# Designing a minibinder against a bacterial OsmC family protein

A leucine lies among charged residues on one helix of this bacterial OsmC family protein, offering a binder a small hydrophobic foothold. That helix and a neighboring strand form the site addressed by a helical minibinder of 76 residues.

Target sequence: MPTTLRADLEQEGPSTSKATVRSHTVFVDRPAAKGGADRGPAGGEYQLVALGGCFSSHLLAAIRAREAPISRVRVAVTGTMDGSPERFTAFTLSVDAVCDDRAVLEKLVLMAERACQVTNTLRQSTPIDVTVHARSASVV

Starting design: SAEELFAEFRRGAHRAHDIIMNGGDSEEAFRIFFEAAERFERLLEELGYSEEDRKLNKMRVDVYLDYLKEQYEAHR

Co-folded model of the target and the binder:
């Protein structure tokens, strides 16, 4: 049986929506530069959070399950927007962590990328690049 | 740059991984993978990257190869 996820959005102002997902709530808005109230990230910015968040959840789970010596994980996500109408034409995930064995980090990053449903979905239409930086424990 | 070349390699590697995951022709998957890897490693040498940089990037390719082999064994 397929699993269905749900988000409910309700208007909170001229440009502001309040989204509810299970027991959590967040605001979605437009930036002030585009005439919005700036009460939360724009929808496209939430797409970056979804990509990074899904990937990060899988990476962190893999680290825990293997008891890998990896800590202080940071993920930065960028998306390039172009075209009319606008769409994301490329994403980059930049992964940075404390790890003395770069090959171990690279493998867990690859595993997370291949397990992440957001990556699997977006890759069908948009290139996603991943970069990895392993910081030495002696430098931290 | 080496990262742009690696990104190209990754696209080929993901194509090979997808073939395996979808139950496709494993000989084709490994051919696609090795062609991408050989092109990447050759271009790094032609563009004058150091021996140290080439060894680091070979290790990165080997990570992707190990993953492909694991998925092949899992989907046999």
């Amino acid at each position: 049986m397929p699993t269905t996820l749900r988000a409910d959005l309700e208007q909170e102002g001229p440009s502001t929506s309040k989204a509810t997902v299970r027991s959590h709530t967040v605001f979605v808005d437009r930036p002030a530069a585009k005439g919005g109230a700036d009460r939360g990230p724009a929808g496209g910015e939430y797409q970056l959070v979804a990509l990074g968040g899904c990937f990060s959840s899988h990476l962190l789970a893999a680290i825990r399950a293997r008891e890998a010596p990896i800590s202080r994980v940071r993920v930065a996500v960028t998306g390039t927007m172009d075209g009319s109408p606008e769409r994301f034409t490329a994403f980059t995930l930049s992964v940075d962590a404390v790890c003395d064995d770069r090959a171990v980090l690279e493998k867990l990053v690859l595993m997370a990328e291949r397990a992440c449903q957001v990556t699997n979905t977006l890759r069908q239409s948009t290139p996603i690049d991943v970069t990895v930086h392993a910081r030495s424990a002696s430098v931290v | 740059s080496a990262e742009e070349l690696f990104a190209e390699f990754r696209r080929g590697a993901h194509r090979a991984h997808d073939i395996i995951m979808n139950g496709g022709d494993s000989e084709e998957a490994f051919r696609i993978f090795f062609e991408a890897a050989e092109r990447f490693e050759r271009l790094l040498e032609e563009l004058g990257y150091s021996e140290e940089d080439r060894k680091l990037n070979k290790m990165r390719v080997d990570v992707y190869l190990d993953y492909l082999k694991e998925q092949y064994e899992a989907h046999r």

Every structure and binding outcome here comes from computation, and none from experiment.

The leucine is the target's L110. Its helix also carries R102, A103, E106, K107, M111, E113 and R114, and the strand contributes I128, D129 and V130. Throughout, residues numbered above 100 belong to the target and the rest to the binder. The binder meets the site with helices 1 and 3. Each variant is built on the best design so far, called the parent, and is compared with it.

## R60E

In comparison to the parent, the binder carrying R60E shows a loss of predicted affinity. R60, on helix 3, forms a salt bridge with the target's E106 but also sits near the like-charged R102. Glutamate reverses both relationships, and the variant has no reliable modelled pose. The bridge to E106 may be worth more than relief from R102.

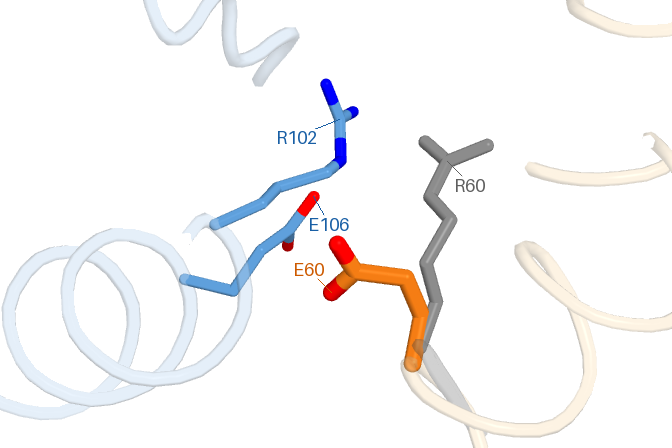
R60E overlaid on the parent's pose near R102 and E106, with the old side chain in gray, the new one in orange and target residues in blue. Each close-up shows one of several predicted models, with close polar atoms joined by dashes; a bond that most other predictions lack is treated as absent in the text.

## R10Y

Predicted binding after R10Y is worse than the parent's. From helix 1, R10 forms a salt bridge with E113, donates a hydrogen bond to the backbone of I128 and rests against V130, linking the target's helix and strand. With tyrosine, no dependable binding arrangement emerges. A neutral ring probably cannot replace arginine's combination of charge and reach.

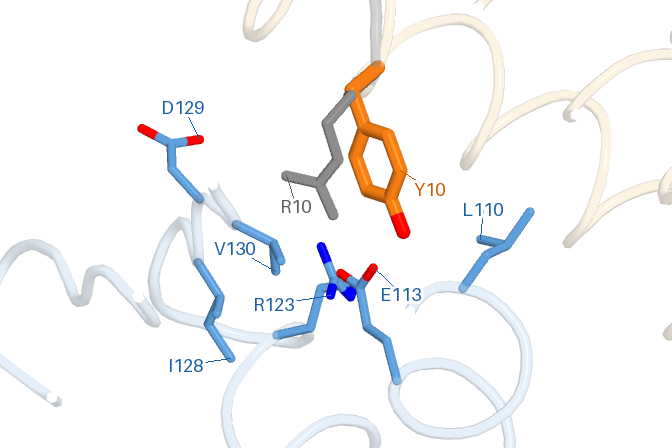
R10Y overlaid on the parent's pose, with target residues including E113, I128 and V130.

## V63L

Against the target, the V63L variant is predicted to perform worse than the parent. V63 on helix 3 nestles against A103, E106 and K107. Leucine is also hydrophobic but extends farther, and the variant's placement is uncertain. The space here may suit only a compact side chain.

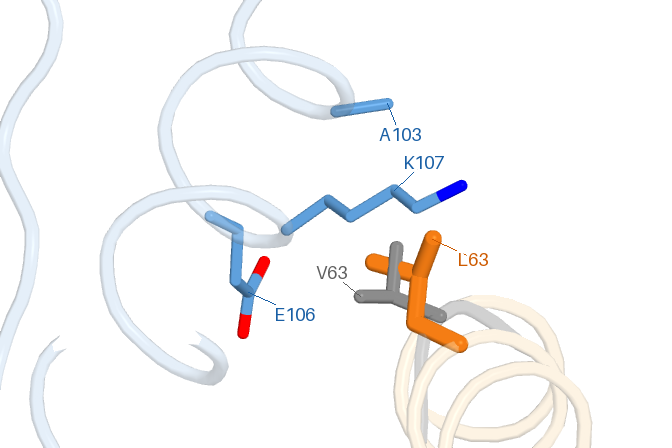
V63L beside the target's A103, E106 and K107.

## R10K and Y64M

Under R10K and Y64M, computed binding is worse. Lysine keeps the charge that R10 presents to E113, but lacks arginine's broad hydrogen-bonding head. Methionine replaces the helix 3 ring that leans on L110 with a flexible chain. The complex is not modelled with confidence, and either change could be responsible.

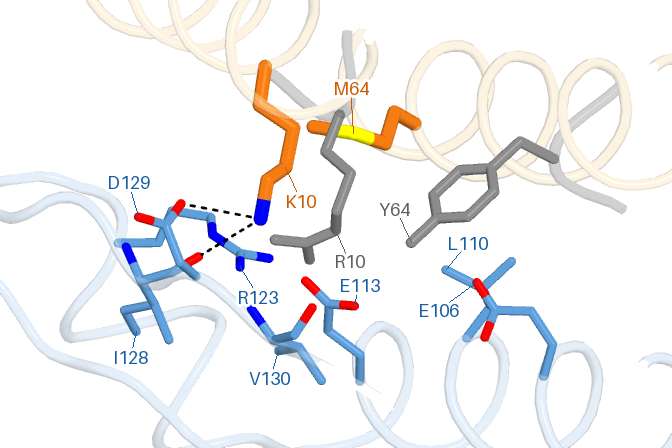
R10K and Y64M, with target residues including L110, E113, I128 and V130.

## H14Y and V63I

Relative to the parent, H14Y with V63I makes a poorer predicted binder. H14 on helix 1 hydrogen-bonds to E113 and R114 and lies against the latter, while V63 fits against A103, E106 and K107. Both replacements are larger, and the variant finds no convincing pose. Crowding or lost hydrogen bonds could explain this, but the effects cannot be separated.

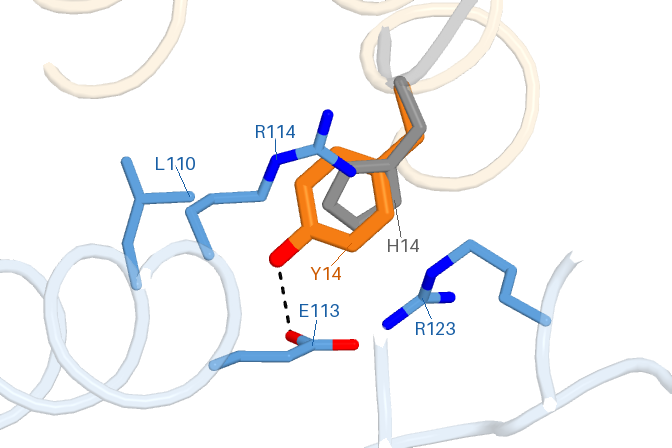
H14Y near the target's L110, E113, R114 and R123.

## A7R and M59E

It would seem that A7R with M59E leaves predicted affinity about where it was. A7 on helix 1 only grazes D129, whereas arginine settles against it, though without a salt bridge. On helix 3, M59 lies against R102 and A103, and glutamate keeps no consistent contact with the target. R60 and Y64 also gain close contact with E106. Gains and losses may cancel, or both positions may matter little. Neither change is kept.

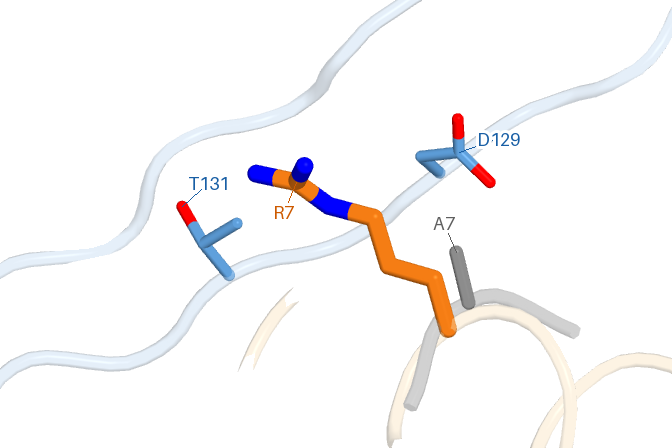
A7R beside the target's D129 and T131.

## R60Y and Y64W

In comparison to the parent, the binder carrying R60Y and Y64W loses predicted affinity. Tyrosine removes the charge that pairs R60 with E106, and tryptophan enlarges the ring that meets L110. No trustworthy pose results. The missing salt bridge is a plausible cause, though the added bulk may contribute.

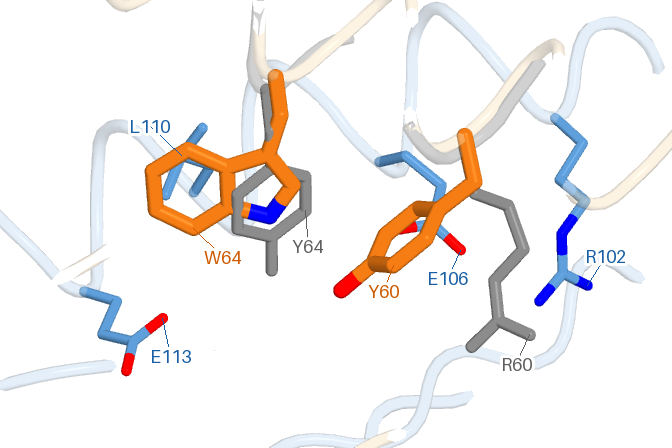
R60Y and Y64W overlaid on the parent's pose near R102, E106, L110 and E113.

## H17F

Predicted binding after H17F is far better than the parent's. H17 on helix 1 touches L110. Phenylalanine keeps that contact and also lies against R114, while nearby H14 now rests against E113. A nonpolar ring likely covers the leucine better than polar histidine does, and it offers a flat face to the arginine side chain. This variant becomes the parent.

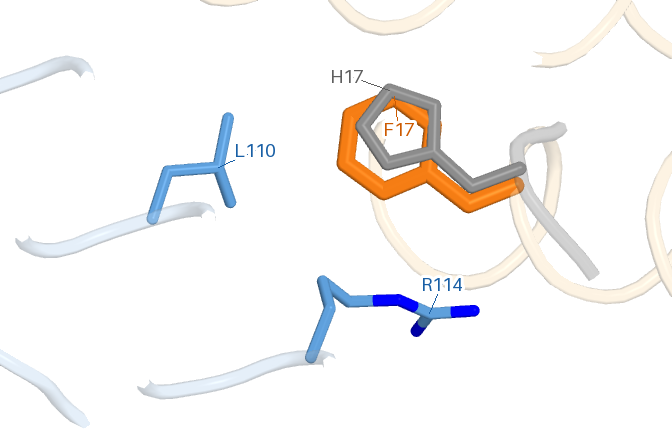
H17F beside the target's L110 and R114.

## R10D and Y64A

Against the target, the variant with R10D and Y64A is predicted to perform far worse than the F17 parent. Aspartate puts a short, negative side chain where R10 pairs with E113 and touches V130. Alanine removes the ring that Y64 sets against L110. The binder cannot be placed reliably, and charge repulsion and lost hydrophobic cover are both reasonable explanations.

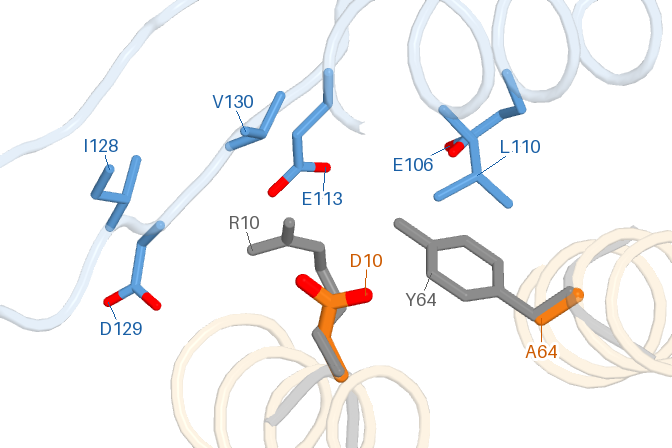
R10D and Y64A overlaid on the parent's pose, with target residues including L110, E113 and V130.

## A7K and R60H

Under A7K and R60H, computed binding is far worse. Lysine adds a positive charge where A7 brushes D129. Histidine, shorter than arginine and mostly neutral, is poorly suited to keeping the R60 salt bridge with E106. The pose becomes uncertain. Earlier results make position 60 the likelier cause, but this pair does not isolate it.

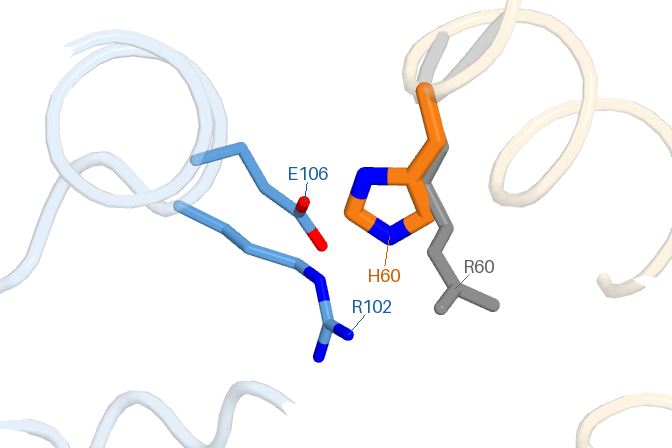
R60H overlaid on the parent's pose near the target's R102 and E106.

## E70G

Relative to the parent, E70G makes a far poorer predicted binder. E70 on helix 3 forms a salt bridge with K107. Glycine removes the side chain altogether, and no well-defined complex is predicted. Since glycine also tends to destabilize helices, the loss may reflect both the missing charge pair and a looser helix.

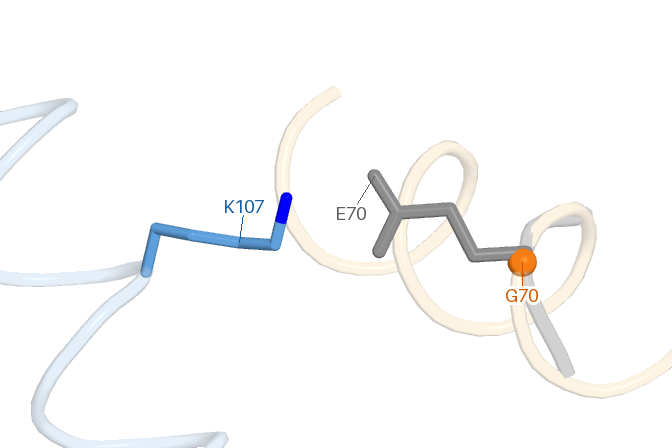
E70G overlaid on the parent's pose beside the target's K107.

## F17K and L56H

It would seem that F17K with L56H leaves predicted affinity far lower. Lysine replaces the ring lying against L110 and R114 with a charge that could repel R114. L56 on helix 3 makes only glancing contact with R102 before it becomes histidine. The variant lacks a credible pose. F17K is the stronger suspect, although L56H may share the responsibility.

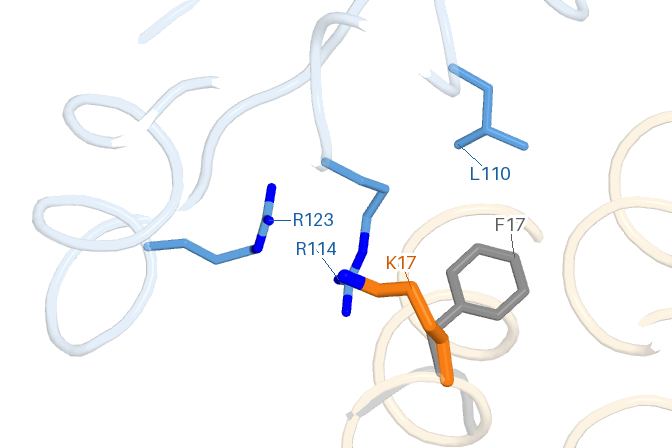
F17K overlaid on the parent's pose near the target's L110, R114 and R123.

## F17W

In comparison to the parent, the binder carrying F17W shows a large loss of predicted affinity. Tryptophan touches L110 and R114 just as phenylalanine does, so the contacts do not explain the drop. Its larger ring system may fit less comfortably. Aromatic character alone appears insufficient at this position.

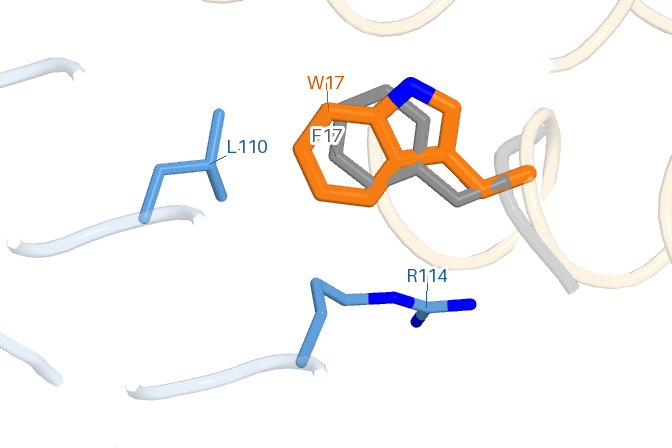
F17W beside the target's L110 and R114.

## D18Y

Predicted binding after D18Y is far worse than the parent's. D18 on helix 1 forms a salt bridge with R114. Tyrosine can in principle stack with arginine, but here the model settles on no dependable pose. Losing the negative charge, adding bulk or both could account for that.

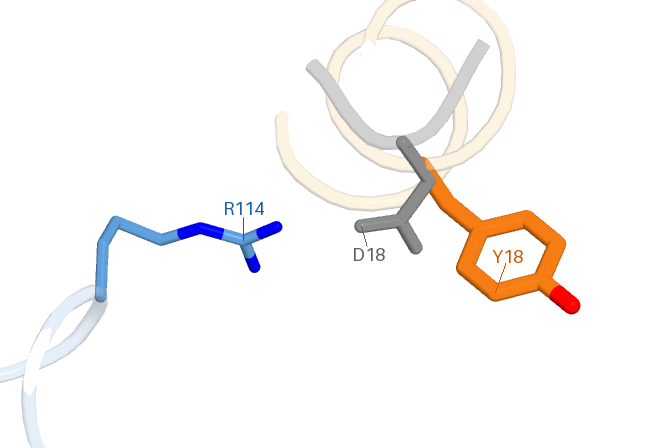
D18Y beside the target's R114.

## R11K and R60E

Against the target, the variant with R11K and R60E is predicted to perform far worse than the parent. R11 on helix 1 forms a salt bridge with D129, and lysine preserves its charge. Glutamate at 60 again puts an acid where arginine pairs with E106. The binder's position is left in doubt. Because R60E alone lowered predicted binding in the starting design, this result says little about lysine at 11.

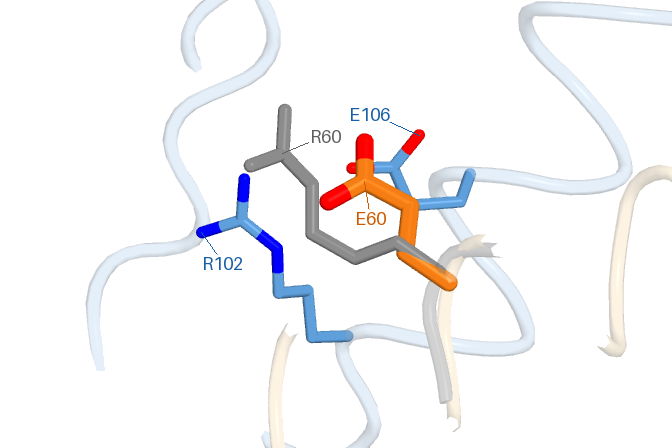
R60E overlaid on the parent's pose, with the target's R102 and E106.

## D18Q

Under D18Q, computed binding is far worse. Glutamine can still form hydrogen bonds, but it cannot reproduce the salt bridge between D18 and R114, and the predicted pose is unreliable. Taken with D18Y, this suggests that the negative charge matters and that polarity is no substitute.

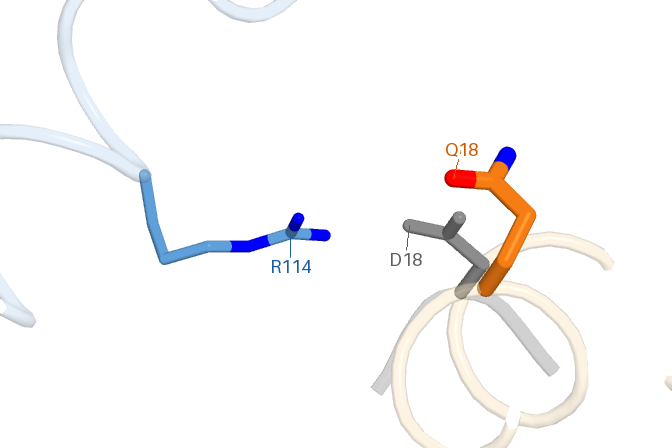
D18Q beside the target's R114.

## R60Y

Relative to the parent, R60Y on its own makes a far poorer predicted binder. Tyrosine removes both the salt bridge with E106 and the like-charge encounter with R102, and no secure pose is found. Every variant that replaces R60, whether with glutamate, histidine or tyrosine, fares worse, which is consistent with a need for the bridge to E106.

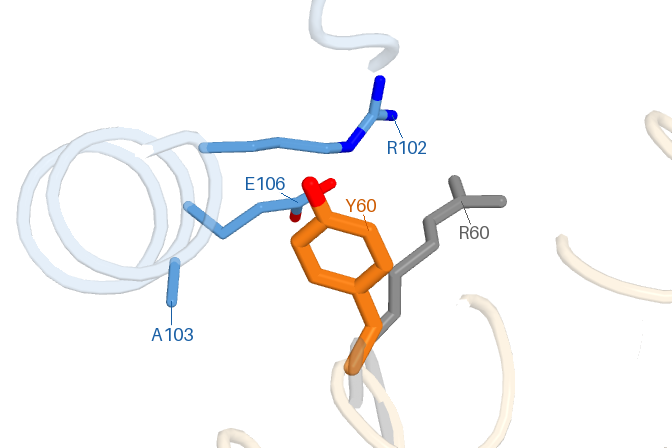
R60Y overlaid on the parent's pose near the target's R102, A103 and E106.

## L47P and L68F

It would seem that L47P with L68F leaves predicted affinity far higher. Position 47 lies in a loop and position 68 on helix 3, and neither makes lasting contact with the target before or after the change. Elsewhere, L56 now rests against R102, and M59 and R60 lie closely against E106. Proline may restrict the loop, and phenylalanine may alter how the binder's helices fit together, seating helix 3 better. That explanation is an inference, and neither change can be credited separately. Both are kept.

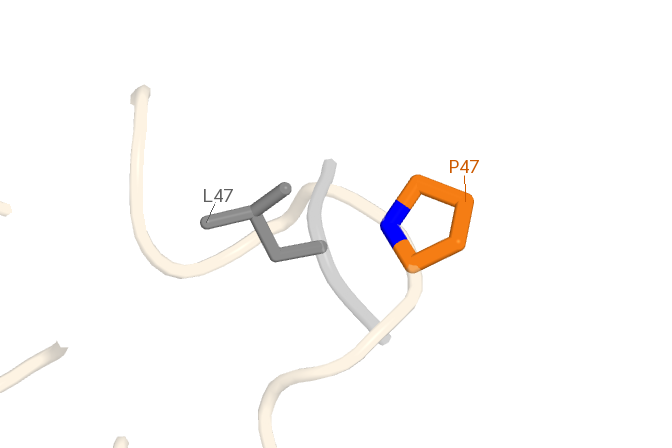
L47P in the binder, with no target residue near enough to be drawn.

## What this target wants from a binder

The best design carries H17F, L47P and L68F. Its predicted binding is far better than that of the starting design, and its interface is modelled with confidence.

Final design: SAEELFAEFRRGAHRAFDIIMNGGDSEEAFRIFFEAAERFERLLEEPGYSEEDRKLNKMRVDVYLDYFKEQYEAHR

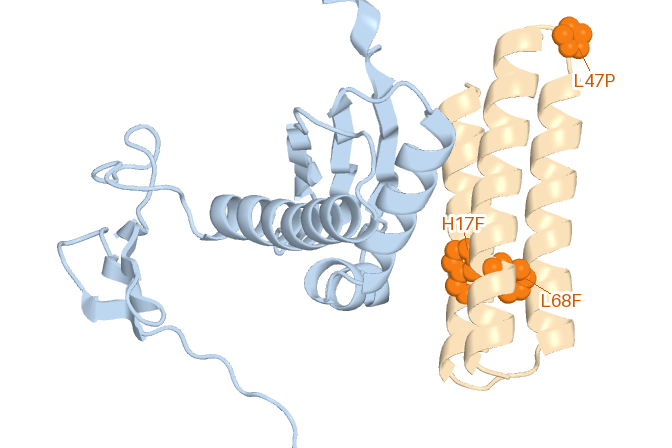
The whole final complex, with the target in pale blue, the binder in pale orange and the side chains that differ from the start as orange spheres.

The predictions favor hydrophobic cover over the target's L110, supplied by the binder's F17, Y64 and Y67, with Y67 also reaching K107, M111 and R114. Position 17 does best with phenylalanine, ahead of both histidine and tryptophan. Compact valine is favored over leucine at 63, beside A103, E106 and K107.

Around that center, the predictions favor matched charges. On helix 1, arginine at 10 pairs with E113 and reaches the strand, and aspartate at 18 pairs with R114. On helix 3, arginine at 60 pairs with E106 despite the nearby R102, and glutamate at 70 pairs with K107, joined in the final model by D66. R11 pairs with D129 and H14 hydrogen-bonds to E113 and R114. These two are sensible to keep, as is Y64, though none of the three is changed in isolation.

The predictions argue against neutralizing or reversing the charges at 10, 18, 60 and 70, and against enlarging F17 or V63. Positions 7 and 59 appear more tolerant, on the evidence of one paired change. Positions away from the target also deserve attention, since proline at 47 and phenylalanine at 68 together bring a large predicted gain without steady contact of their own.